# Reading a minibinder interface on ribosomal protein bS20

An arginine projects from a helix in the middle of this site on small ribosomal subunit protein bS20, offering a positive tip and a long, partly nonpolar stem. Our binder is an 89-residue minibinder. All structures and binding changes described here are computed, not measured.

Target sequence: MANHKSAEKRHRQSKIRNARNTHIRSTMRSYVKKLRLAIADGDVETAKSLLEKTVPYIDKAATKGVIHKATASRKIGRLTKLVSQAEAAK

Starting binder: PGYIGFITLFKGAMDGSEELVETIADIGIENPRKFEMAVRNIVENSDDRKLLKVVEKVIERQLEKDISEELREMLEELLRLVREKIASQ

Backbone model:
Amino acid sequence: MANHKSAEKRHRQSKIRNARNTHIRSTMRSYVKKLRLAIADGDVETAKSLLEKTVPYIDKAATKGVIHKATASRKIGRLTKLVSQAEAAK
Amino acid sequence: PGYIGFITLFKGAMDGSEELVETIADIGIENPRKFEMAVRNIVENSDDRKLLKVVEKVIERQLEKDISEELREMLEELLRLVREKIASQ
Repeated sequence: MANHKSAEKRHRQSKIRNARNTHIRSTMRSYVKKLRLAIADGDVETAKSLLEKTVPYIDKAATKGVIHKATASRKIGRLTKLVSQAEAAK
Repeated sequence: PGYIGFITLFKGAMDGSEELVETIADIGIENPRKFEMAVRNIVENSDDRKLLKVVEKVIERQLEKDISEELREMLEELLRLVREKIASQ
């Protein structure tokens, strides 16, 4: 009987964390998709502007434990390189 | 030309990013004319087997999706061209 209230609290807090993590992941994917779409359209200025917003958000996702820090570093490096390549192709 | 952005994305995916491959597949379905132009340009102008394999993979991903019959026919023709170019290497 005593464990029933503790289990209910853990379940409720797990639901809150899952919703937060889903939102963070979805927002990060949206930024990355918009950035890559700007590259596909040849809009390097928009891609650079989006990179400036996307990088801190990926770092935030790692700080909150949504993605591993090594994964975040790899994503940032690849996106930065991609934008540089888009600028050089112009 | 307006398809150069797609070529940049294809080249970026040569590092093995599966996420980028999926993104190119989705963006290409949303802009099939520029996608087709980019693929034809790569097939005509590149002997880079690794780049051609990225293009093949993207098209294979697109064909797995729920797409119009018109788009499916275009993608199947492009896939044939890419595979022929790969085989000639």

That arginine is the target's Arg36, initially met by Glu19, Leu20, Thr23 and Ile27 from the binder's second helix. From the first helix, Thr8 and Leu9 rest on a largely nonpolar target patch around Ile39, while Asp15 pairs with target Arg78. Each variant makes one replacement in the template, meaning the best design so far.

## 1. E19Q

With E19Q, the binder is predicted to hold the target far less tightly. Binder Glu19 forms salt bridges with target Arg36 and Lys75, whereas the glutamine variant cannot be placed reliably on the target. Glutamine keeps the size but drops the charge, suggesting that charge is what matters here. Glu19 stays.

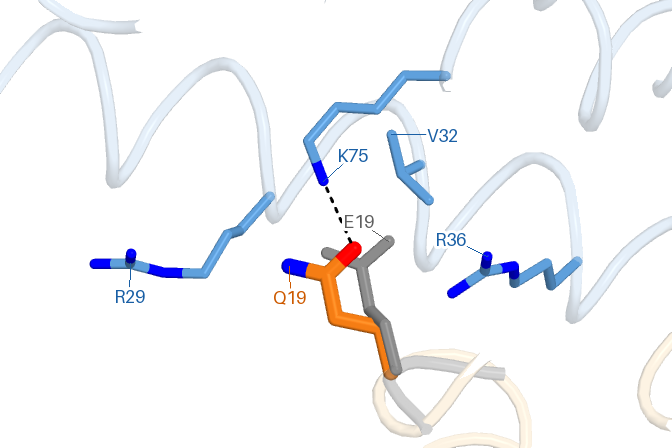
E19Q near target Arg29, Arg36 and Lys75, with the old side chain gray, the new one orange and target residues blue. Throughout, dashed lines are the polar contacts of just the one model drawn; only those that persist from model to model count as bonds in the text.

## 2. T8V

The computed verdict on T8V is that it stabilizes binding. Threonine and valine both touch target Ile39, Gln85 and Ala86. Valine keeps the branched shape but trades a hydroxyl for a methyl group, which probably suits these mostly nonpolar neighbors better. This variant becomes the template.

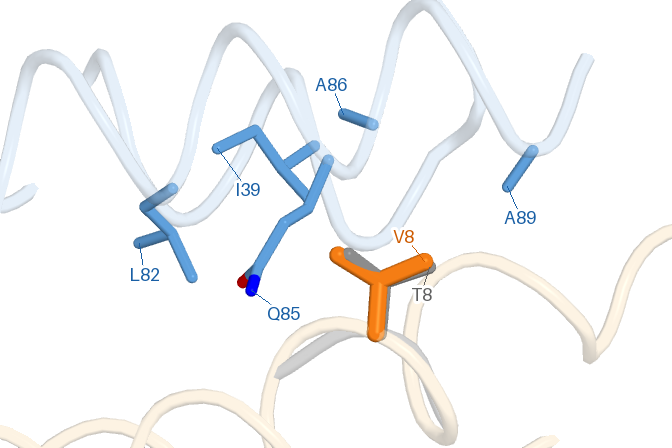
T8V beside target Ile39, Gln85 and Ala86.

## 3. N31R

Our model estimates that N31R boosts binding. Asn31, in a binder loop, has no lasting contact with the target. Arginine reaches farther, lying against target Leu37 and forming a salt bridge with target Asp41, a likely source of the gain.

Elsewhere, binder Leu9 meets target Arg36, binder Glu30 pairs with target Lys33, and binder Lys34 hydrogen-bonds to the backbone of target Asp41. Arg31 is carried forward.

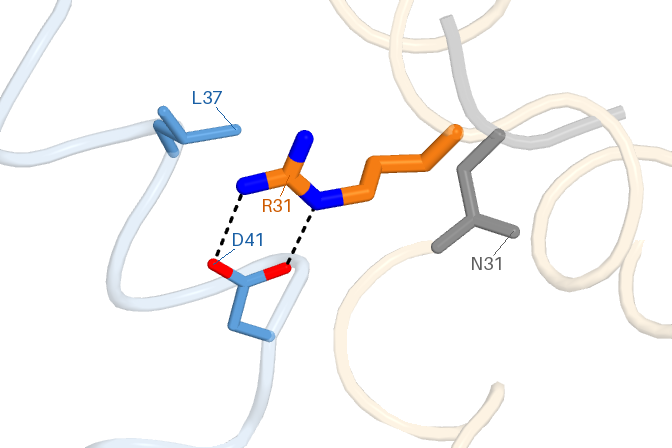
N31R with target Leu37 and Asp41.

## 4. S17F

What S17F produces is weaker predicted binding. The binder's loop serine only grazes target Arg78. Phenylalanine settles against that arginine, but binder Asp15 loses its salt bridge to it. The ring seems to gain its contact at the expense of a more valuable charge pair, and the template keeps Ser17.

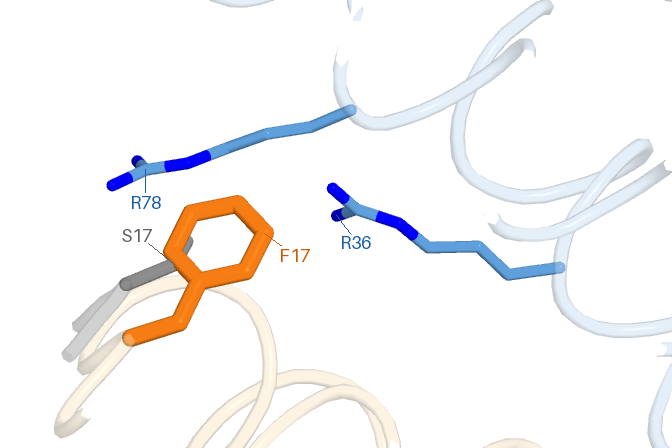
S17F with target Arg36 and Arg78.

## 5. I27L

After I27L, the binder is expected to lose affinity relative to the template. Both side chains lie against target Arg36 and Leu37, but with leucine, binder Arg31 no longer touches Leu37. Moving the side chain's branch point may disturb how the neighbors fit together. Ile27 remains.

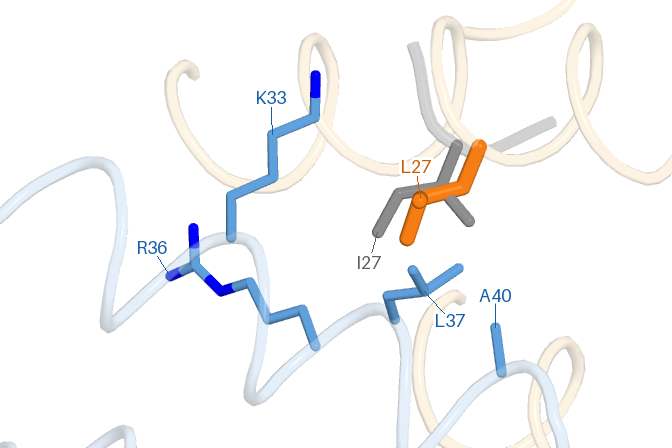
I27L facing target Arg36 and Leu37.

## 6. L20F

With L20F, the modelled binder holds the target about as tightly as before. Phenylalanine preserves leucine's contact with target Arg36 and extends to target Leu82. Meanwhile, binder Leu9 loses Leu82, and binder Glu19 loses its salt bridge to target Lys75. Gains and losses may cancel, and Leu20 is retained.

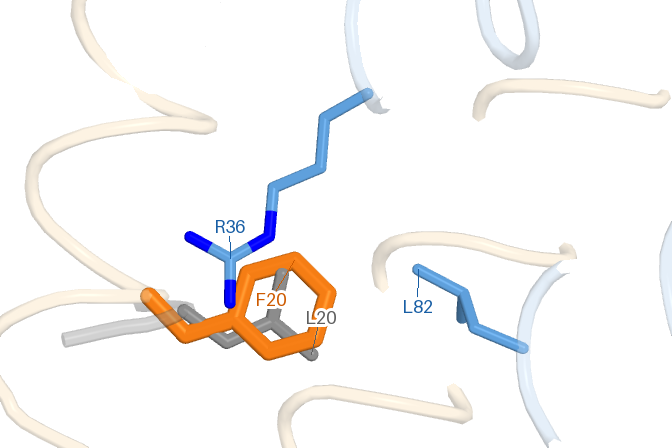
L20F with target Arg36 and Leu82.

## 7. V8P

V8P is predicted to be strongly destabilizing for binding. Proline still touches target Gln85 and Ala86 but gives up valine's contact with target Ile39. Binder Arg31 also leaves target Leu37, and binder Lys34 loses its hydrogen bond to target Asp41.

Proline lacks a backbone amide hydrogen and fits poorly within helices, so a distorted first helix could explain these scattered losses. Val8 stays.

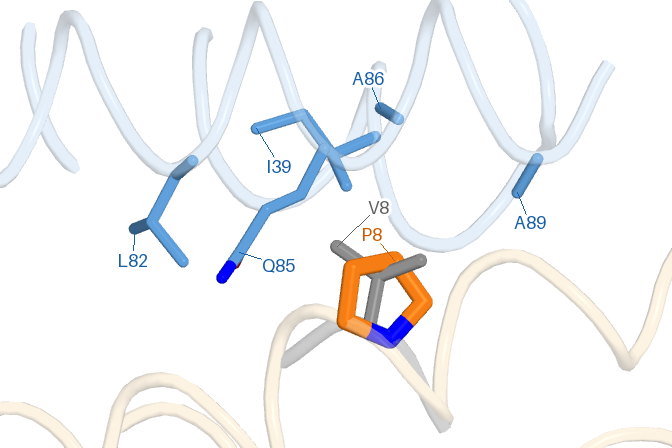
V8P beside target Ile39, Gln85 and Ala86.

## 8. G2V

Our model estimates that G2V leaves binding essentially unchanged. At this binder loop position, glycine and valine alike only brush target Ala40. The hydrogen bond from binder Lys34 to target Asp41 disappears without evident cost, hinting that it is dispensable. The template keeps glycine.

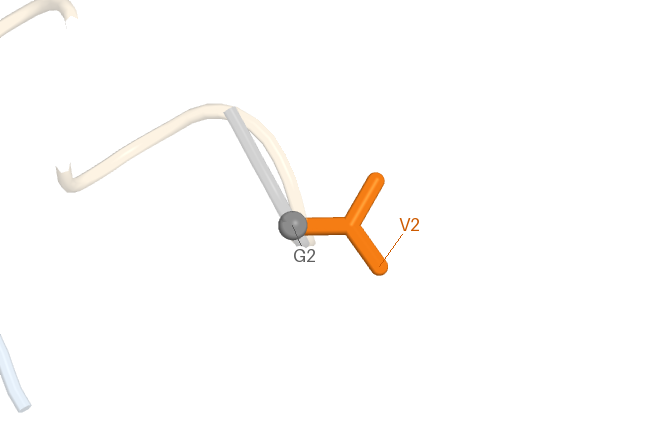
G2V, with no target residue close enough to be drawn.

## 9. L9Q

L9Q yields weaker binding in the prediction. Binder Leu9 nestles among target Arg36, Ile39, Ala40 and Leu82. Glutamine still touches Arg36 and Leu82, and hydrogen-bonds to both the side chain and backbone of Arg36, but it loses Ile39 and Ala40.

Binder Arg31 sits closer against target Asp41, yet binder Val8 leaves target Ile39 and Ala86, and binder Glu19 no longer pairs with target Arg36. The new hydrogen bonds apparently cannot repay these losses, so Leu9 remains.

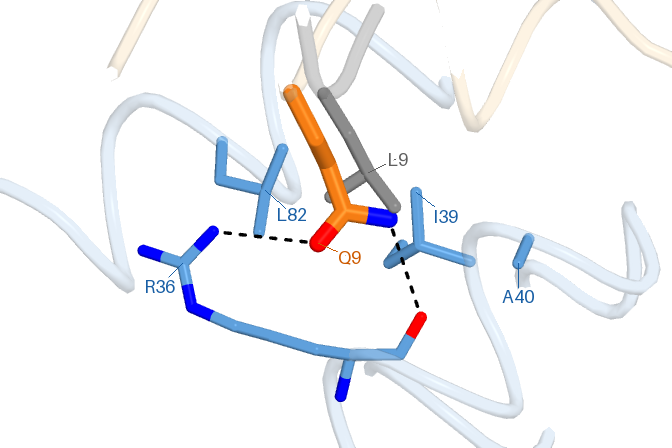
L9Q among target Arg36, Ile39, Ala40 and Leu82.

## 10. R31L

After R31L, predicted affinity falls below the template's. Leucine maintains the contact with target Leu37 but cannot form a salt bridge with target Asp41. Since asparagine also fares worse than arginine, positive charge on a long side chain looks like the useful feature. Arg31 is kept.

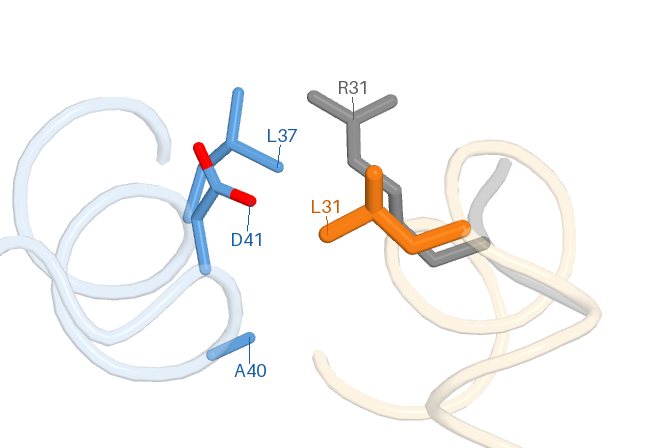
R31L with target Leu37 and Asp41.

## 11. T23D

With T23D, the binder is expected to grip the target more tightly. Binder Thr23 touches target Arg36 and hydrogen-bonds to it. Aspartate stays against Arg36 and forms salt bridges with both it and target Arg29.

Binder Glu19 now also touches and pairs with Arg29. Binder Asp26 comes against target Lys33, while binder Glu30 loses its salt bridge to that lysine. Extra negative charge plausibly suits this basic face, and the variant becomes the template.

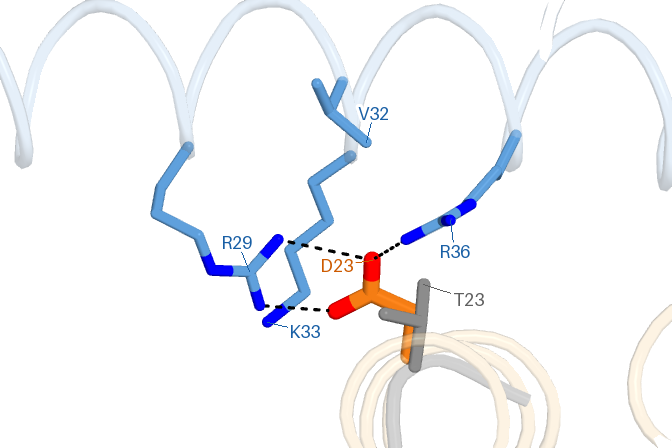
T23D facing target Arg29, Lys33 and Arg36.

## 12. I4L

The calculation rates I4L as roughly neutral for binding. Isoleucine and leucine both just skim target Ala89 from the binder's first helix, so the change of shape probably has little to act on. Ile4 stays.

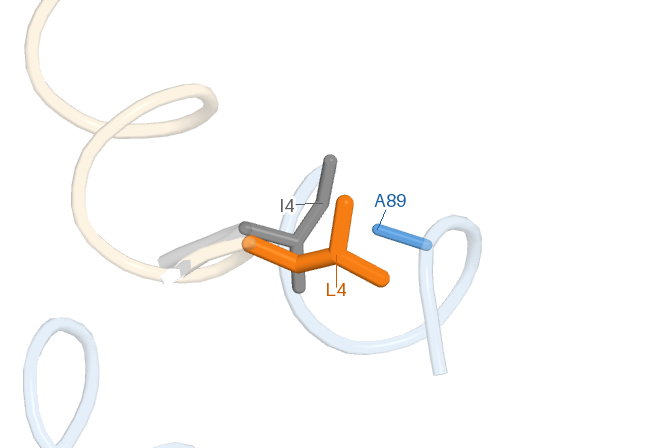
I4L near target Ala89.

## 13. E44K

Our model finds little change in binding with E44K. Neither glutamate nor lysine keeps up a target contact from this spot in the binder's third helix, which may be why reversing the charge is tolerated. The template retains Glu44.

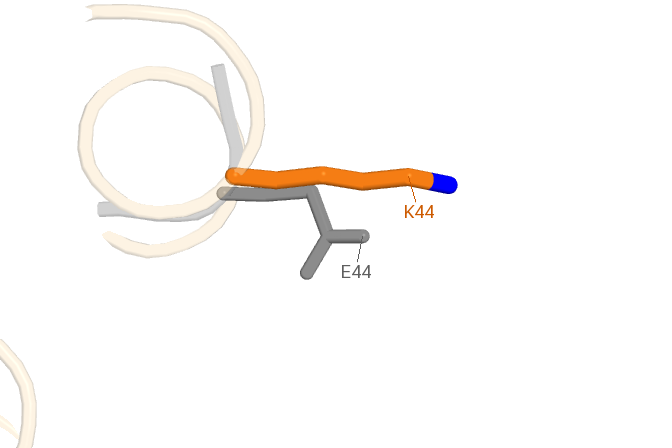
E44K, with no target residue near enough to be drawn.

## 14. F6L

F6L leaves predicted binding much as it was. Leucine rests on target Ala40 as phenylalanine does, suggesting that the ring is not essential. Binder Ile27 gains contact with Ala40, binder Lys34 swaps its backbone hydrogen bond to target Asp41 for a salt bridge, and binder Asp26 leaves target Lys33. With no net benefit, Phe6 remains.

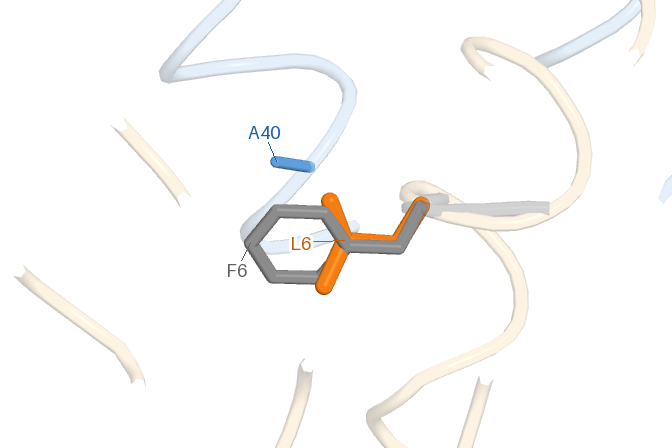
F6L beside target Ala40.

## 15. I4M

After I4M, computed affinity is on a par with the template's. Methionine is longer and more flexible than isoleucine, yet it too makes only glancing contact with target Ala89. The replacement is not adopted.

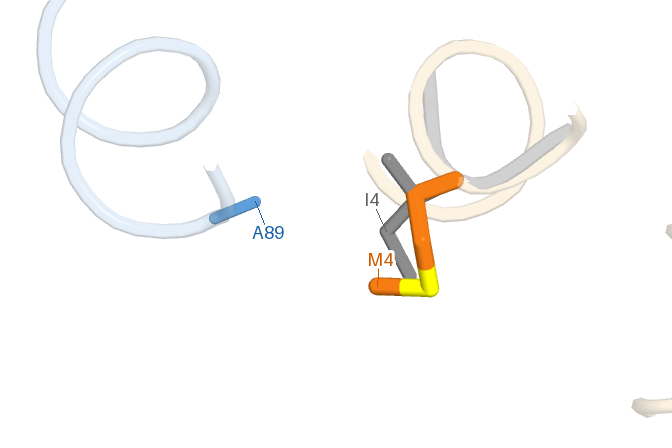
I4M near target Ala89.

## 16. I4A

With I4A, the binder is predicted to hold on about as tightly. Alanine gives up even the faint contact with target Ala89. Taken with leucine and methionine, this implies that binder position 4 contributes little to the interface. Ile4 is kept.

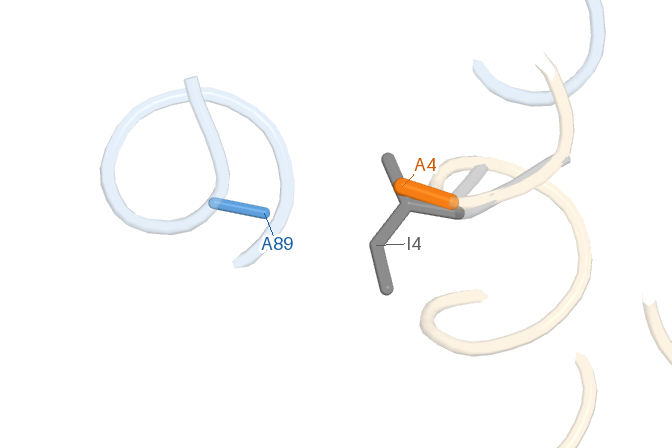
I4A near target Ala89.

## What the target wants

The best design is T8V/T23D/N31R. It is predicted to bind far better than the starting binder, and its interface is modelled with confidence.

Final binder: PGYIGFIVLFKGAMDGSEELVEDIADIGIERPRKFEMAVRNIVENSDDRKLLKVVEKVIERQLEKDISEELREMLEELLRLVREKIASQ

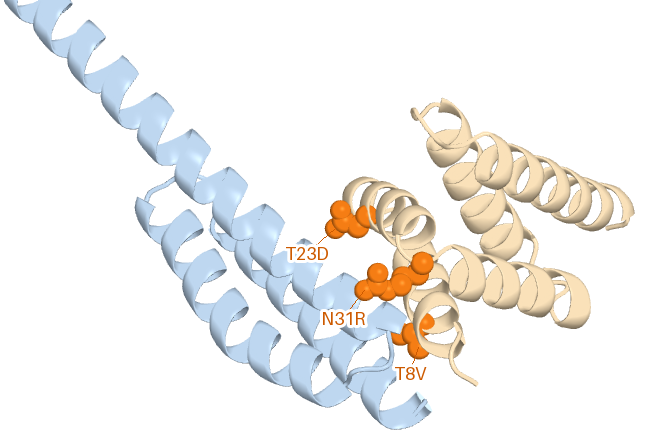
The whole final complex, with the target pale blue, the binder pale orange and side chains that differ from the start as orange spheres.

The predictions favor acidic side chains along the target's basic face. Binder Glu19 and Asp23 share target Arg29 and Arg36, with Glu19 also reaching target Lys75. Binder Asp15 and Asp26 pair with target Arg78 and Lys33, respectively, though neither is tested directly. Opposite target Asp41, the preference reverses, favoring arginine at binder position 31.

For the target patch around Ile39, Ala40, Leu82 and Ala86, the predictions favor nonpolar side chains: valine at binder position 8 and leucine at 9. Isoleucine is preferred to leucine at binder position 27, against target Arg36 and Leu37. Binder positions 6 and 20 accept either leucine or phenylalanine, while 2, 4 and 44 seem indifferent to the replacements tried.

The predictions argue most strongly against neutralizing the binder's Glu19 or putting proline at position 8. They also disfavor removing the charge at 31, making position 9 polar, or placing a bulky ring at 17. On this target, a new contact seems worth having only when it outweighs what it displaces.